Redesigning a nanobody against an HTH cro/C1-type protein

The target is an HTH cro/C1-type domain-containing protein from Alphaproteobacteria: MNQMRHIRTAILCISQKAMAEIVGRDQATISRWESGELDPSRREMERIRCHAMARGKPWDDAWFFDPPPAMADRKVVAA

The starting nanobody, numbered sequentially along its chain: EVQLVESGGGLVQPGGSLRLSCAASGFTLDDYIIAWFRQAPGKEREGVSGILTGIGATYYADSVKGRFTISSDNAKNTVYLQMNSLRPEDTAVYYCARLDKGLLRARRAEAYDYWGKGTLVTVSS

Computed backbone of the complex, before any changes:
């Protein structure tokens, strides 16, 4: 699991196909991002950010660079 | 040739401020991450903050969030680190570094291909 899979599944909650459409690539490219075989380009990162912000979602660019939370490291904090 | 030259370090009292500069030459900033790392005596080098200047995407170490601000001036090919509310534990040599590939590994020092020589920041009363 890496940052791109976390962003897609946990933050955006979208399919690989939907992510591919957002960035103008194919689903195989998204799969390669998530396996670590390929990194997204600067422009692709920008498209993801713009998509999230256009939907009014709180967005943090640091999510591209943070290691994804591990289940053992996640803490459920009562709101 | 690729060069990164840090400046702006010095001696400052706790609670004080400094602004570090990283002047880049031999490349344009757009497609790279420029990051600050620091190394205190006897400690491992740790990431402080970074910026992907082409889109202004930034990140910070938890220990500096709210106190440090990274920015760039692309016309000057320079990245800045504004350091406010400085503490003695911020004392270190601060290094500027460039990451070309592996943008997702930006917090890992071993991913960076070029490094400046560093500028010393001492926070002491």
């Amino acid at each position: 699991m890496n940052q791109m899979r976390h962003i897609r599944t946990a933050i955006l909650c979208i399919s690989q196909k939907a992510m591919a459409e957002i960035v103008g690539r194919d689903q195989a490219t998204i799969s390669r991002w998530e396996s670590g075989e390929l990194d997204p380009s600067r422009r692709e990162m920008e498209r993801i950010r713009c998509h999230a912000m256009a939907r009014g979602k709180p967005w943090d660019d640091a999510w591209f660079f943070d290691p994804p939370p591990a289940m053992a490291d996640r803490k459920v904090v009562a709101a | 040739e690729v060069q990164l030259v840090e400046s702006g370090g010095g001696l400052v009292q706790p609670g004080g401020s400094l602004r570090l500069s990283c002047a880049a030459s031999g490349f344009t900033l757009d497609d790279y991450i420029i990051a600050w790392f620091r190394q205190a005596p006897g400690k491992e080098r740790e990431g402080v903050s970074g910026i992907l200047t082409g889109i202004g995407a930034t990140y910070y170490a938890d220990s500096v969030k709210g106190r440090f601000t990274i920015s760039s001036d692309n016309a000057k090919n320079t990245v800045y680190l504004q350091m406010n509310s400085l503490r003695p534990e911020d004392t270190a040599v601060y290094y500027c570094a460039r990451l070309d590939k592996g943008l997702l590994r930006a917090r890992r020092a071993e991913a960076y291909d070029y490094w400046g020589k560093g500028t010393l920041v001492t926070v002491s009363s």

All structures and binding outcomes here are computed, not measured.

What happens with D31M+R107K? The binder's Asp31, in CDR1, forms a salt bridge with target Arg42, while Arg107, in CDR3, forms one with target Asp66. The predicted effect is neutral, and the starting design stays. Lys107 keeps its salt bridge, but Met31 only grazes Arg42, suggesting that this second pairing is dispensable here.

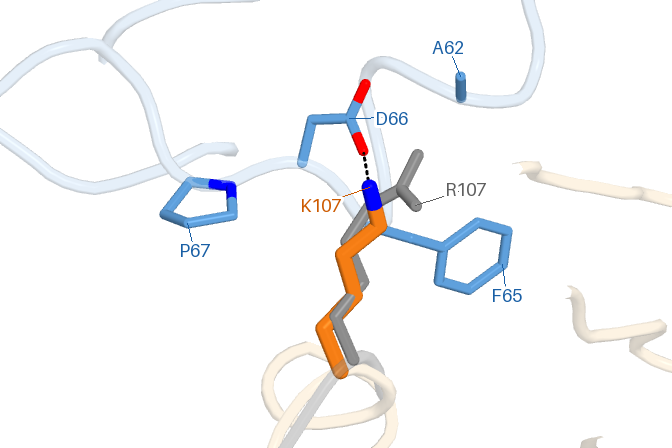
R107K near target Asp66, with the old side chain in gray, the new one in orange and target residues in blue. Here and below, any dashes link polar atoms that lie close in one sampled model; only those that persist from model to model count as bonds in the text.

How does L104I fare? Leu104, in CDR3, rests against target Met4, Asp39 and Pro40, and its backbone hydrogen-bonds to target Gln3. The variant is predicted to bind worse, and cannot be placed reliably on the target. Isoleucine branches right next to the backbone, which may disturb the shape of the loop.

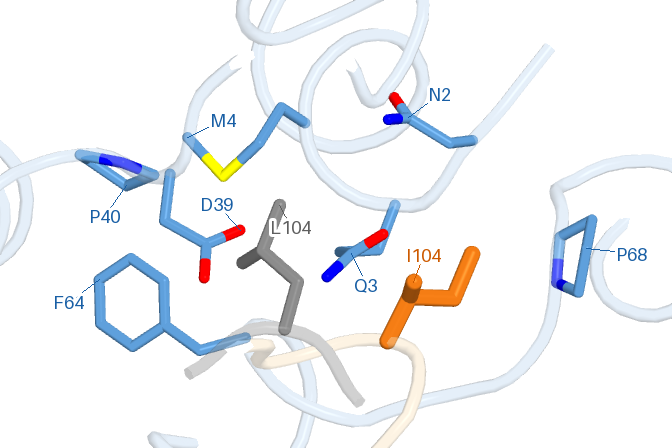
L104I among target Gln3, Met4, Asp39 and Pro40.

What about I55W+R107F? Ile55, in CDR2, lies against the target's helical Arg42, Glu46 and Arg49, with a hydrogen bond to Arg49 involving the backbone. Arg107 pairs with target Asp66. The modelled interface deteriorates, leaving no dependable binding arrangement. Phenylalanine cannot form a salt bridge and tryptophan may be too bulky, but their effects cannot be separated.

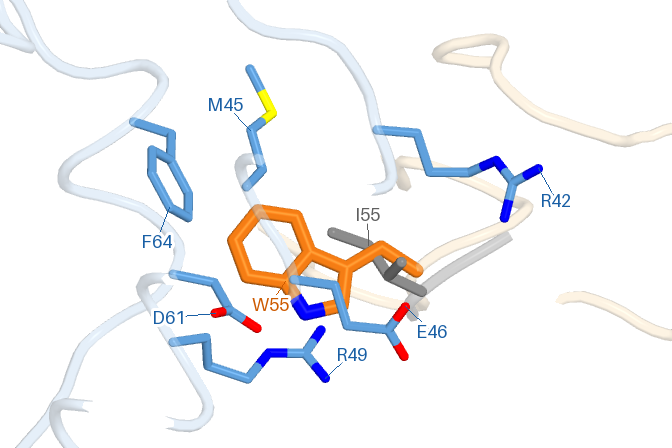
I55W laid onto the earlier design's pose, near target Arg42, Met45, Glu46 and Arg49.

What does D30S+I55T+L103M do? Asp30 only brushes target Arg42, and Ile55 spans target Arg42, Glu46 and Arg49. Leu103, in CDR3, touches target Met45 and makes a backbone hydrogen bond with Asp39. The predicted effect is negative. Ser30 and Met103 behave like their predecessors, but Thr55 retains only Glu46, and the binder's Ala57 loses target Phe65. The smaller, more polar threonine is the likeliest cause, though it is not tested alone.

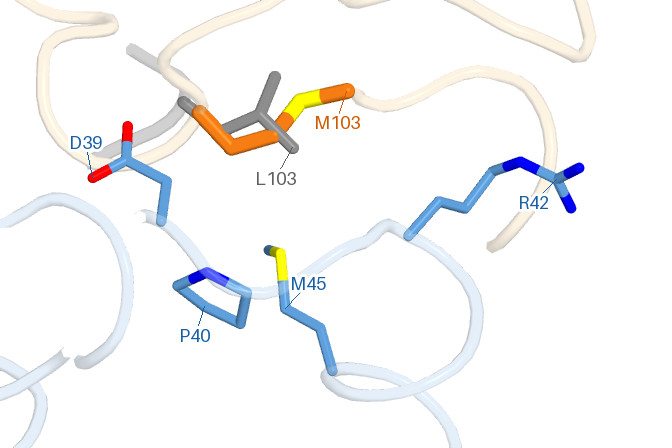
L103M beside target Asp39, Pro40, Arg42 and Met45.

How does Y59V change things? Tyr59, in CDR2, leans on target Phe65. This mutation is predicted to be deleterious, and the position of the binder becomes uncertain. Valine is hydrophobic, but probably too short to replace the contact between two aromatic rings.

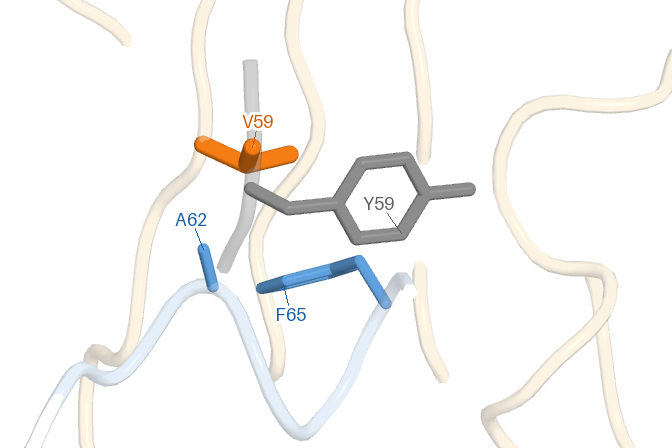
Y59V near target Ala62 and Phe65.

What comes of D31E+G102Y? Asp31 pairs with target Arg42, and Gly102, in CDR3, has a backbone hydrogen bond with target Asp39. The variant is predicted to bind worse, with no trustworthy model of the complex. Since glutamate preserves the charge, suspicion falls on swapping a flexible glycine for a large ring, although either mutation could be responsible.

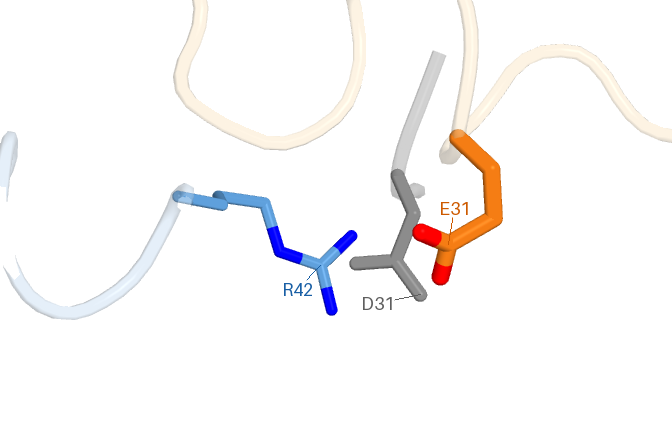
D31E next to target Arg42.

And I55S on its own? Ile55 covers target Arg42, Glu46 and Arg49. The modelled interface deteriorates, and no clear binding mode emerges. Those target residues are charged, but their side chains have hydrocarbon stems, which a small, polar serine probably cannot cover.

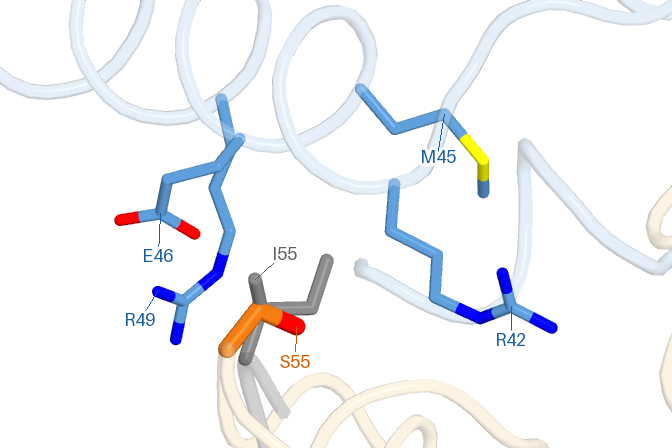
I55S facing target Arg42, Met45, Glu46 and Arg49.

Where does G54A+I55L lead? Gly54 sits at the fringe of target Arg42, next to Ile55 and its contacts along the target helix. The pair is predicted to be neutral, so the starting design remains the best so far. Ala54 stays peripheral. Leu55 keeps Glu46 and the hydrogen bond to Arg49 but otherwise touches less, while the binder's Asp31 gains a backbone hydrogen bond with Arg42. The losses and gains may roughly cancel.

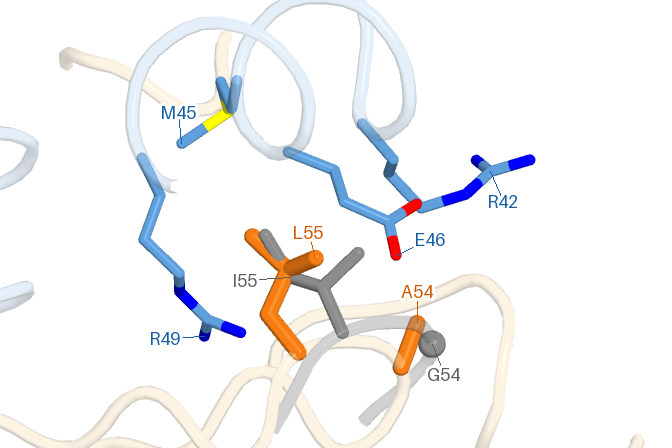
G54A+I55L near target Arg42, Met45, Glu46 and Arg49.

What is the effect of L99G+K101G? In CDR3, Leu99 has no consistent contact with the target, and Lys101 only skims target Asp39. The predicted effect is strongly negative, and the binder finds no convincing placement. Direct contacts do not explain this. Two extra glycines may loosen the loop or remove its internal support.

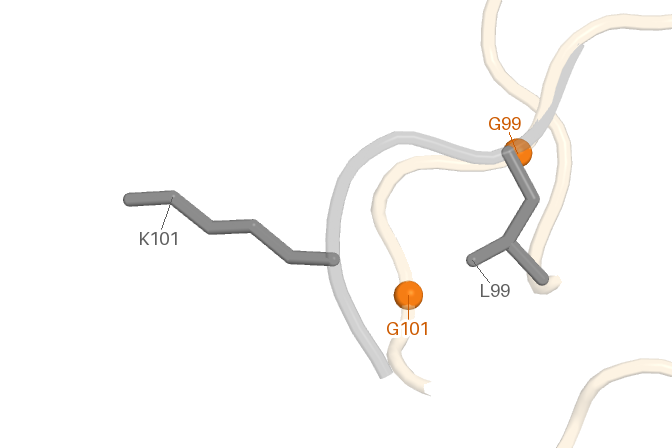
L99G+K101G laid onto the earlier design's pose, with no target residue close enough to be drawn.

How about T58G+Y59R? In CDR2, Thr58 lightly touches target Asp61 and Ala62, while Tyr59 meets target Phe65. This variant is predicted to bind much worse, and its geometry on the target is unreliable. Arginine puts a charge where an aromatic ring met a hydrophobic surface, and glycine may slacken the backbone beside it. Either could contribute.

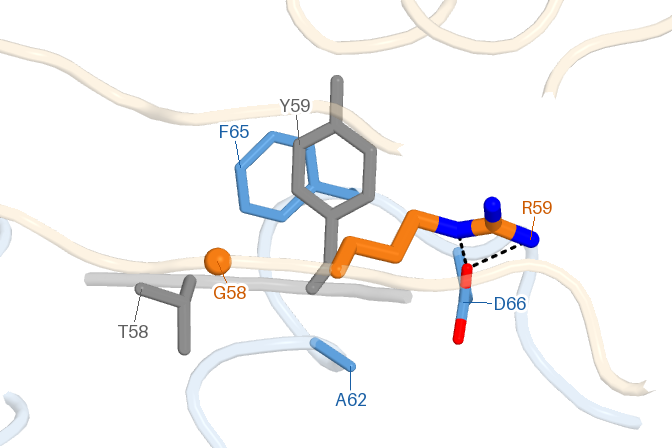
T58G+Y59R near target Ala62, Phe65 and Asp66.

What does D31T+R107L bring? Asp31 and Arg107 form salt bridges with target Arg42 and Asp66, respectively. The combination is predicted to be deleterious, with no well-defined complex. Both charges disappear. Because Asp31 could be replaced when position 107 stayed positive, the loss of the Asp66 pairing is the more plausible explanation, though it is not isolated.

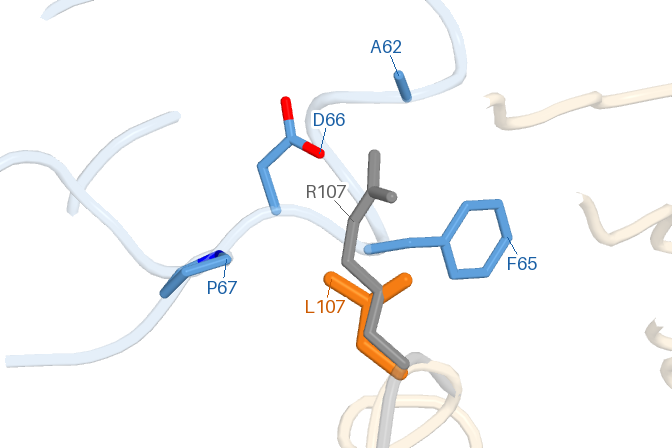
R107L laid onto the earlier design's pose, near target Phe65 and Asp66.

What happens with T53S+I55M? Thr53, in CDR2, makes no lasting contact with the target, and Ile55 lies across target Arg42, Glu46 and Arg49. The modelled interface improves, making this the best design so far, and both mutations carry forward. Met55 keeps all of the isoleucine's contacts and adds target Met45, while Ser53 stays out of the interface. A long, flexible hydrophobic chain seems to suit this helical surface, although a contribution from Ser53 cannot be excluded.

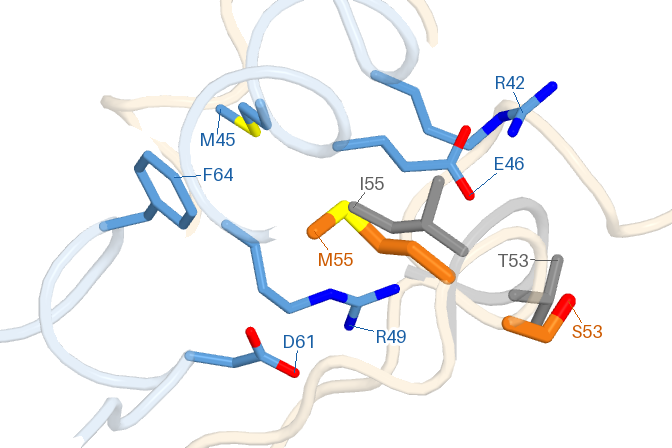
T53S+I55M near target Arg42, Met45, Glu46 and Arg49.

How does M55F compare? Met55 contacts target Arg42, Met45, Glu46 and Arg49. The predicted effect is negative, so methionine stays. Phe55 keeps those partners and also reaches target Asp61 and Phe64. However, the binder's Leu52 loses target Arg42, and a backbone hydrogen bond with target Asp39 shifts from Leu104 to Gly102. The rigid ring may push its neighbors out of place, a reminder that touching more residues need not mean a better fit.

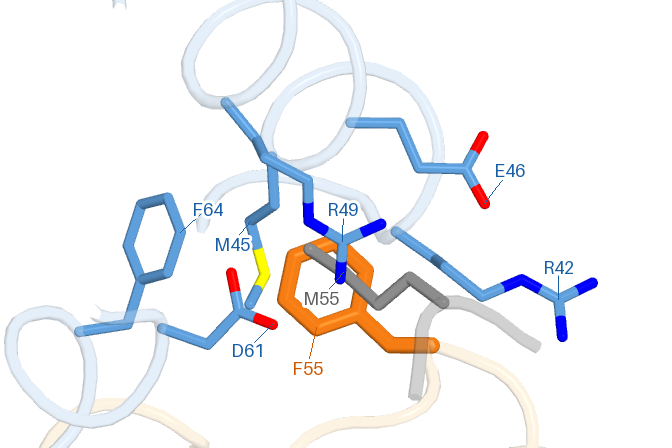
M55F among target Arg42, Met45, Glu46, Arg49, Asp61 and Phe64.

What about A57H? Ala57, in CDR2, sits against target Asp61 and Phe65. The modelled interface deteriorates sharply, and the binder can no longer be positioned with confidence. Alanine's methyl group probably occupies a tight space with no room for a histidine ring.

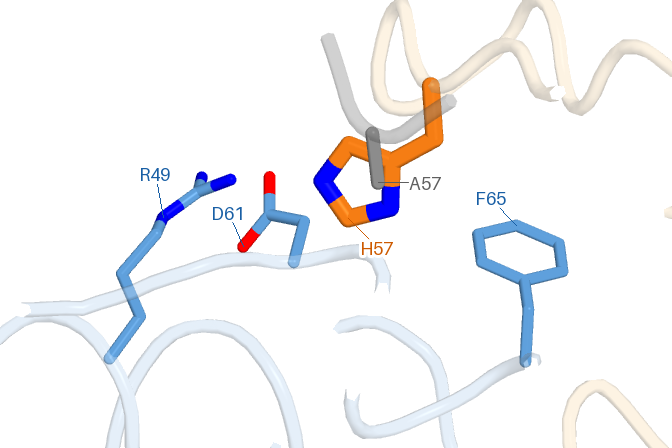
A57H near target Arg49, Asp61 and Phe65.

How does D30R+G54S+Y59W fare? Asp30 grazes target Arg42, Gly54 grazes Arg42 and Glu46, and Tyr59 rests on target Phe65. The variant is predicted to bind worse. Trp59 still touches Phe65 and Ser54 remains marginal, but Arg30 has no stable partner. Target Arg42 loses both its salt bridge with Asp31 and its contact with Met55. A new positive charge near Arg42 could be the reason, though the other mutations may share in it.

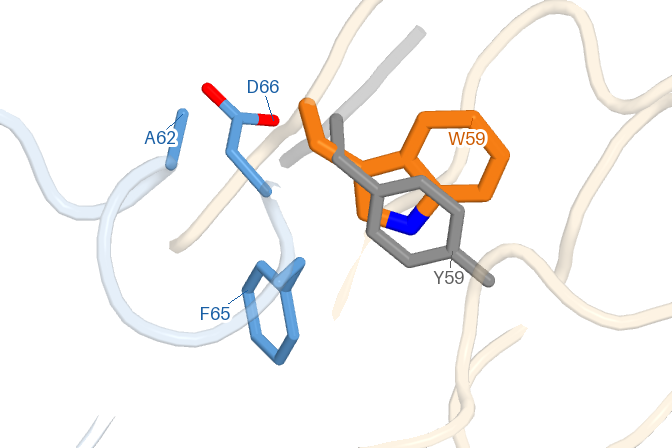
Y59W near target Ala62, Phe65 and Asp66.

What does L104E do? In the best design so far, Leu104 nestles against target Met4, Asp39 and Pro40, with backbone hydrogen bonds to Gln3 and Asp39. The mutation is predicted to be beneficial and is carried forward. Glu104 gives up those contacts to touch and hydrogen-bond with target Asn2. Elsewhere, Leu52 gains target Met45, Tyr59 gains target Ala62 and Gly102 recovers its backbone bond with Asp39, while Arg105 loses its salt bridge to Asp39. The benefit may come from this wider resettling as much as from the glutamate's own bond.

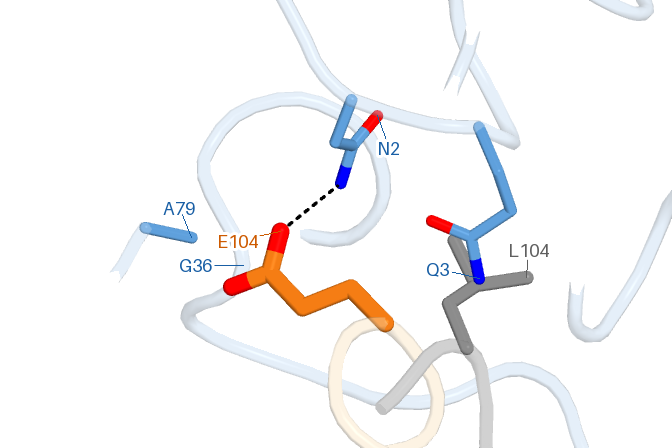
L104E near target Asn2 and Gln3, with the old binder laid onto the new pose.

What comes of K101R+L103A+E104L? Lys101 is only just in contact with target Asp39. Leu103 touches target Asp39, Pro40, Met45 and Phe65 and has a backbone bond with Asp39, while Glu104 engages target Asn2. The predicted effect is positive, and all three mutations are kept. Arg101 forms a salt bridge with target Glu44, hydrogen-bonds to the Asp39 backbone and lies against Ser41, despite the like charge of target Arg25 nearby. Ala103 retains Met45 and Phe65. The restored Leu104 returns to target Gln3, Met4, Asp39 and Pro40, and Arg105 pairs with Asp39 again, although Leu52 loses Met45 and Gly102 its bond with Asp39. Arginine's branched polar tip offers more bonding options than lysine, and alanine may give the loop room to settle, but no single mutation can take the credit.

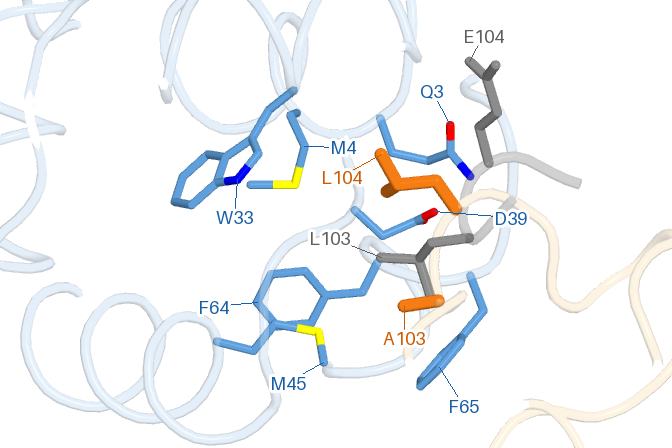
L103A+E104L near target Gln3, Met4, Asp39, Met45 and Phe65.

The best design overall carries T53S+I55M+K101R+L103A, with leucine back at position 104. Its modelled interface is confident, and it is predicted to bind far better than the start.

Its sequence is: EVQLVESGGGLVQPGGSLRLSCAASGFTLDDYIIAWFRQAPGKEREGVSGILSGMGATYYADSVKGRFTISSDNAKNTVYLQMNSLRPEDTAVYYCARLDRGALRARRAEAYDYWGKGTLVTVSS

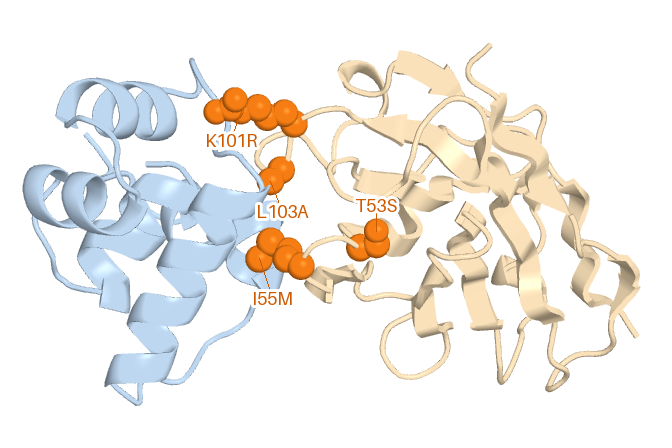
The final complex, with the target in pale blue, the binder in pale orange and side chains that differ from the start as orange spheres.

For this target, the predictions favor hydrophobic side chains of the right size, flanked by complementary charges. Target Phe65 is surrounded by the binder's Ile33, Ala57, Tyr59, Ala103 and Ala106, with a small residue preferred at 57 and tyrosine at 59. The helical surface from target Arg42 to Arg49 is best served by a flexible methionine at binder position 55, with Leu52 alongside. In CDR3, the favored design places Arg101, Arg105 and Arg107 opposite target Glu44, Asp39 and Asp66, and lysine appears acceptable at 107. Position 104 accommodates leucine against target Met4 and Pro40, or glutamate at target Asn2, depending on its neighbors. The binder's Asp31 pairs with target Arg42 but seems less essential.

The predictions disfavor small polar or aromatic residues at 55, histidine at 57, valine at 59 and isoleucine at 104. On the weaker evidence of combined mutations, they also argue against removing the positive charge at 107, enlarging Gly102, or introducing glycines at 58, 99 and 101.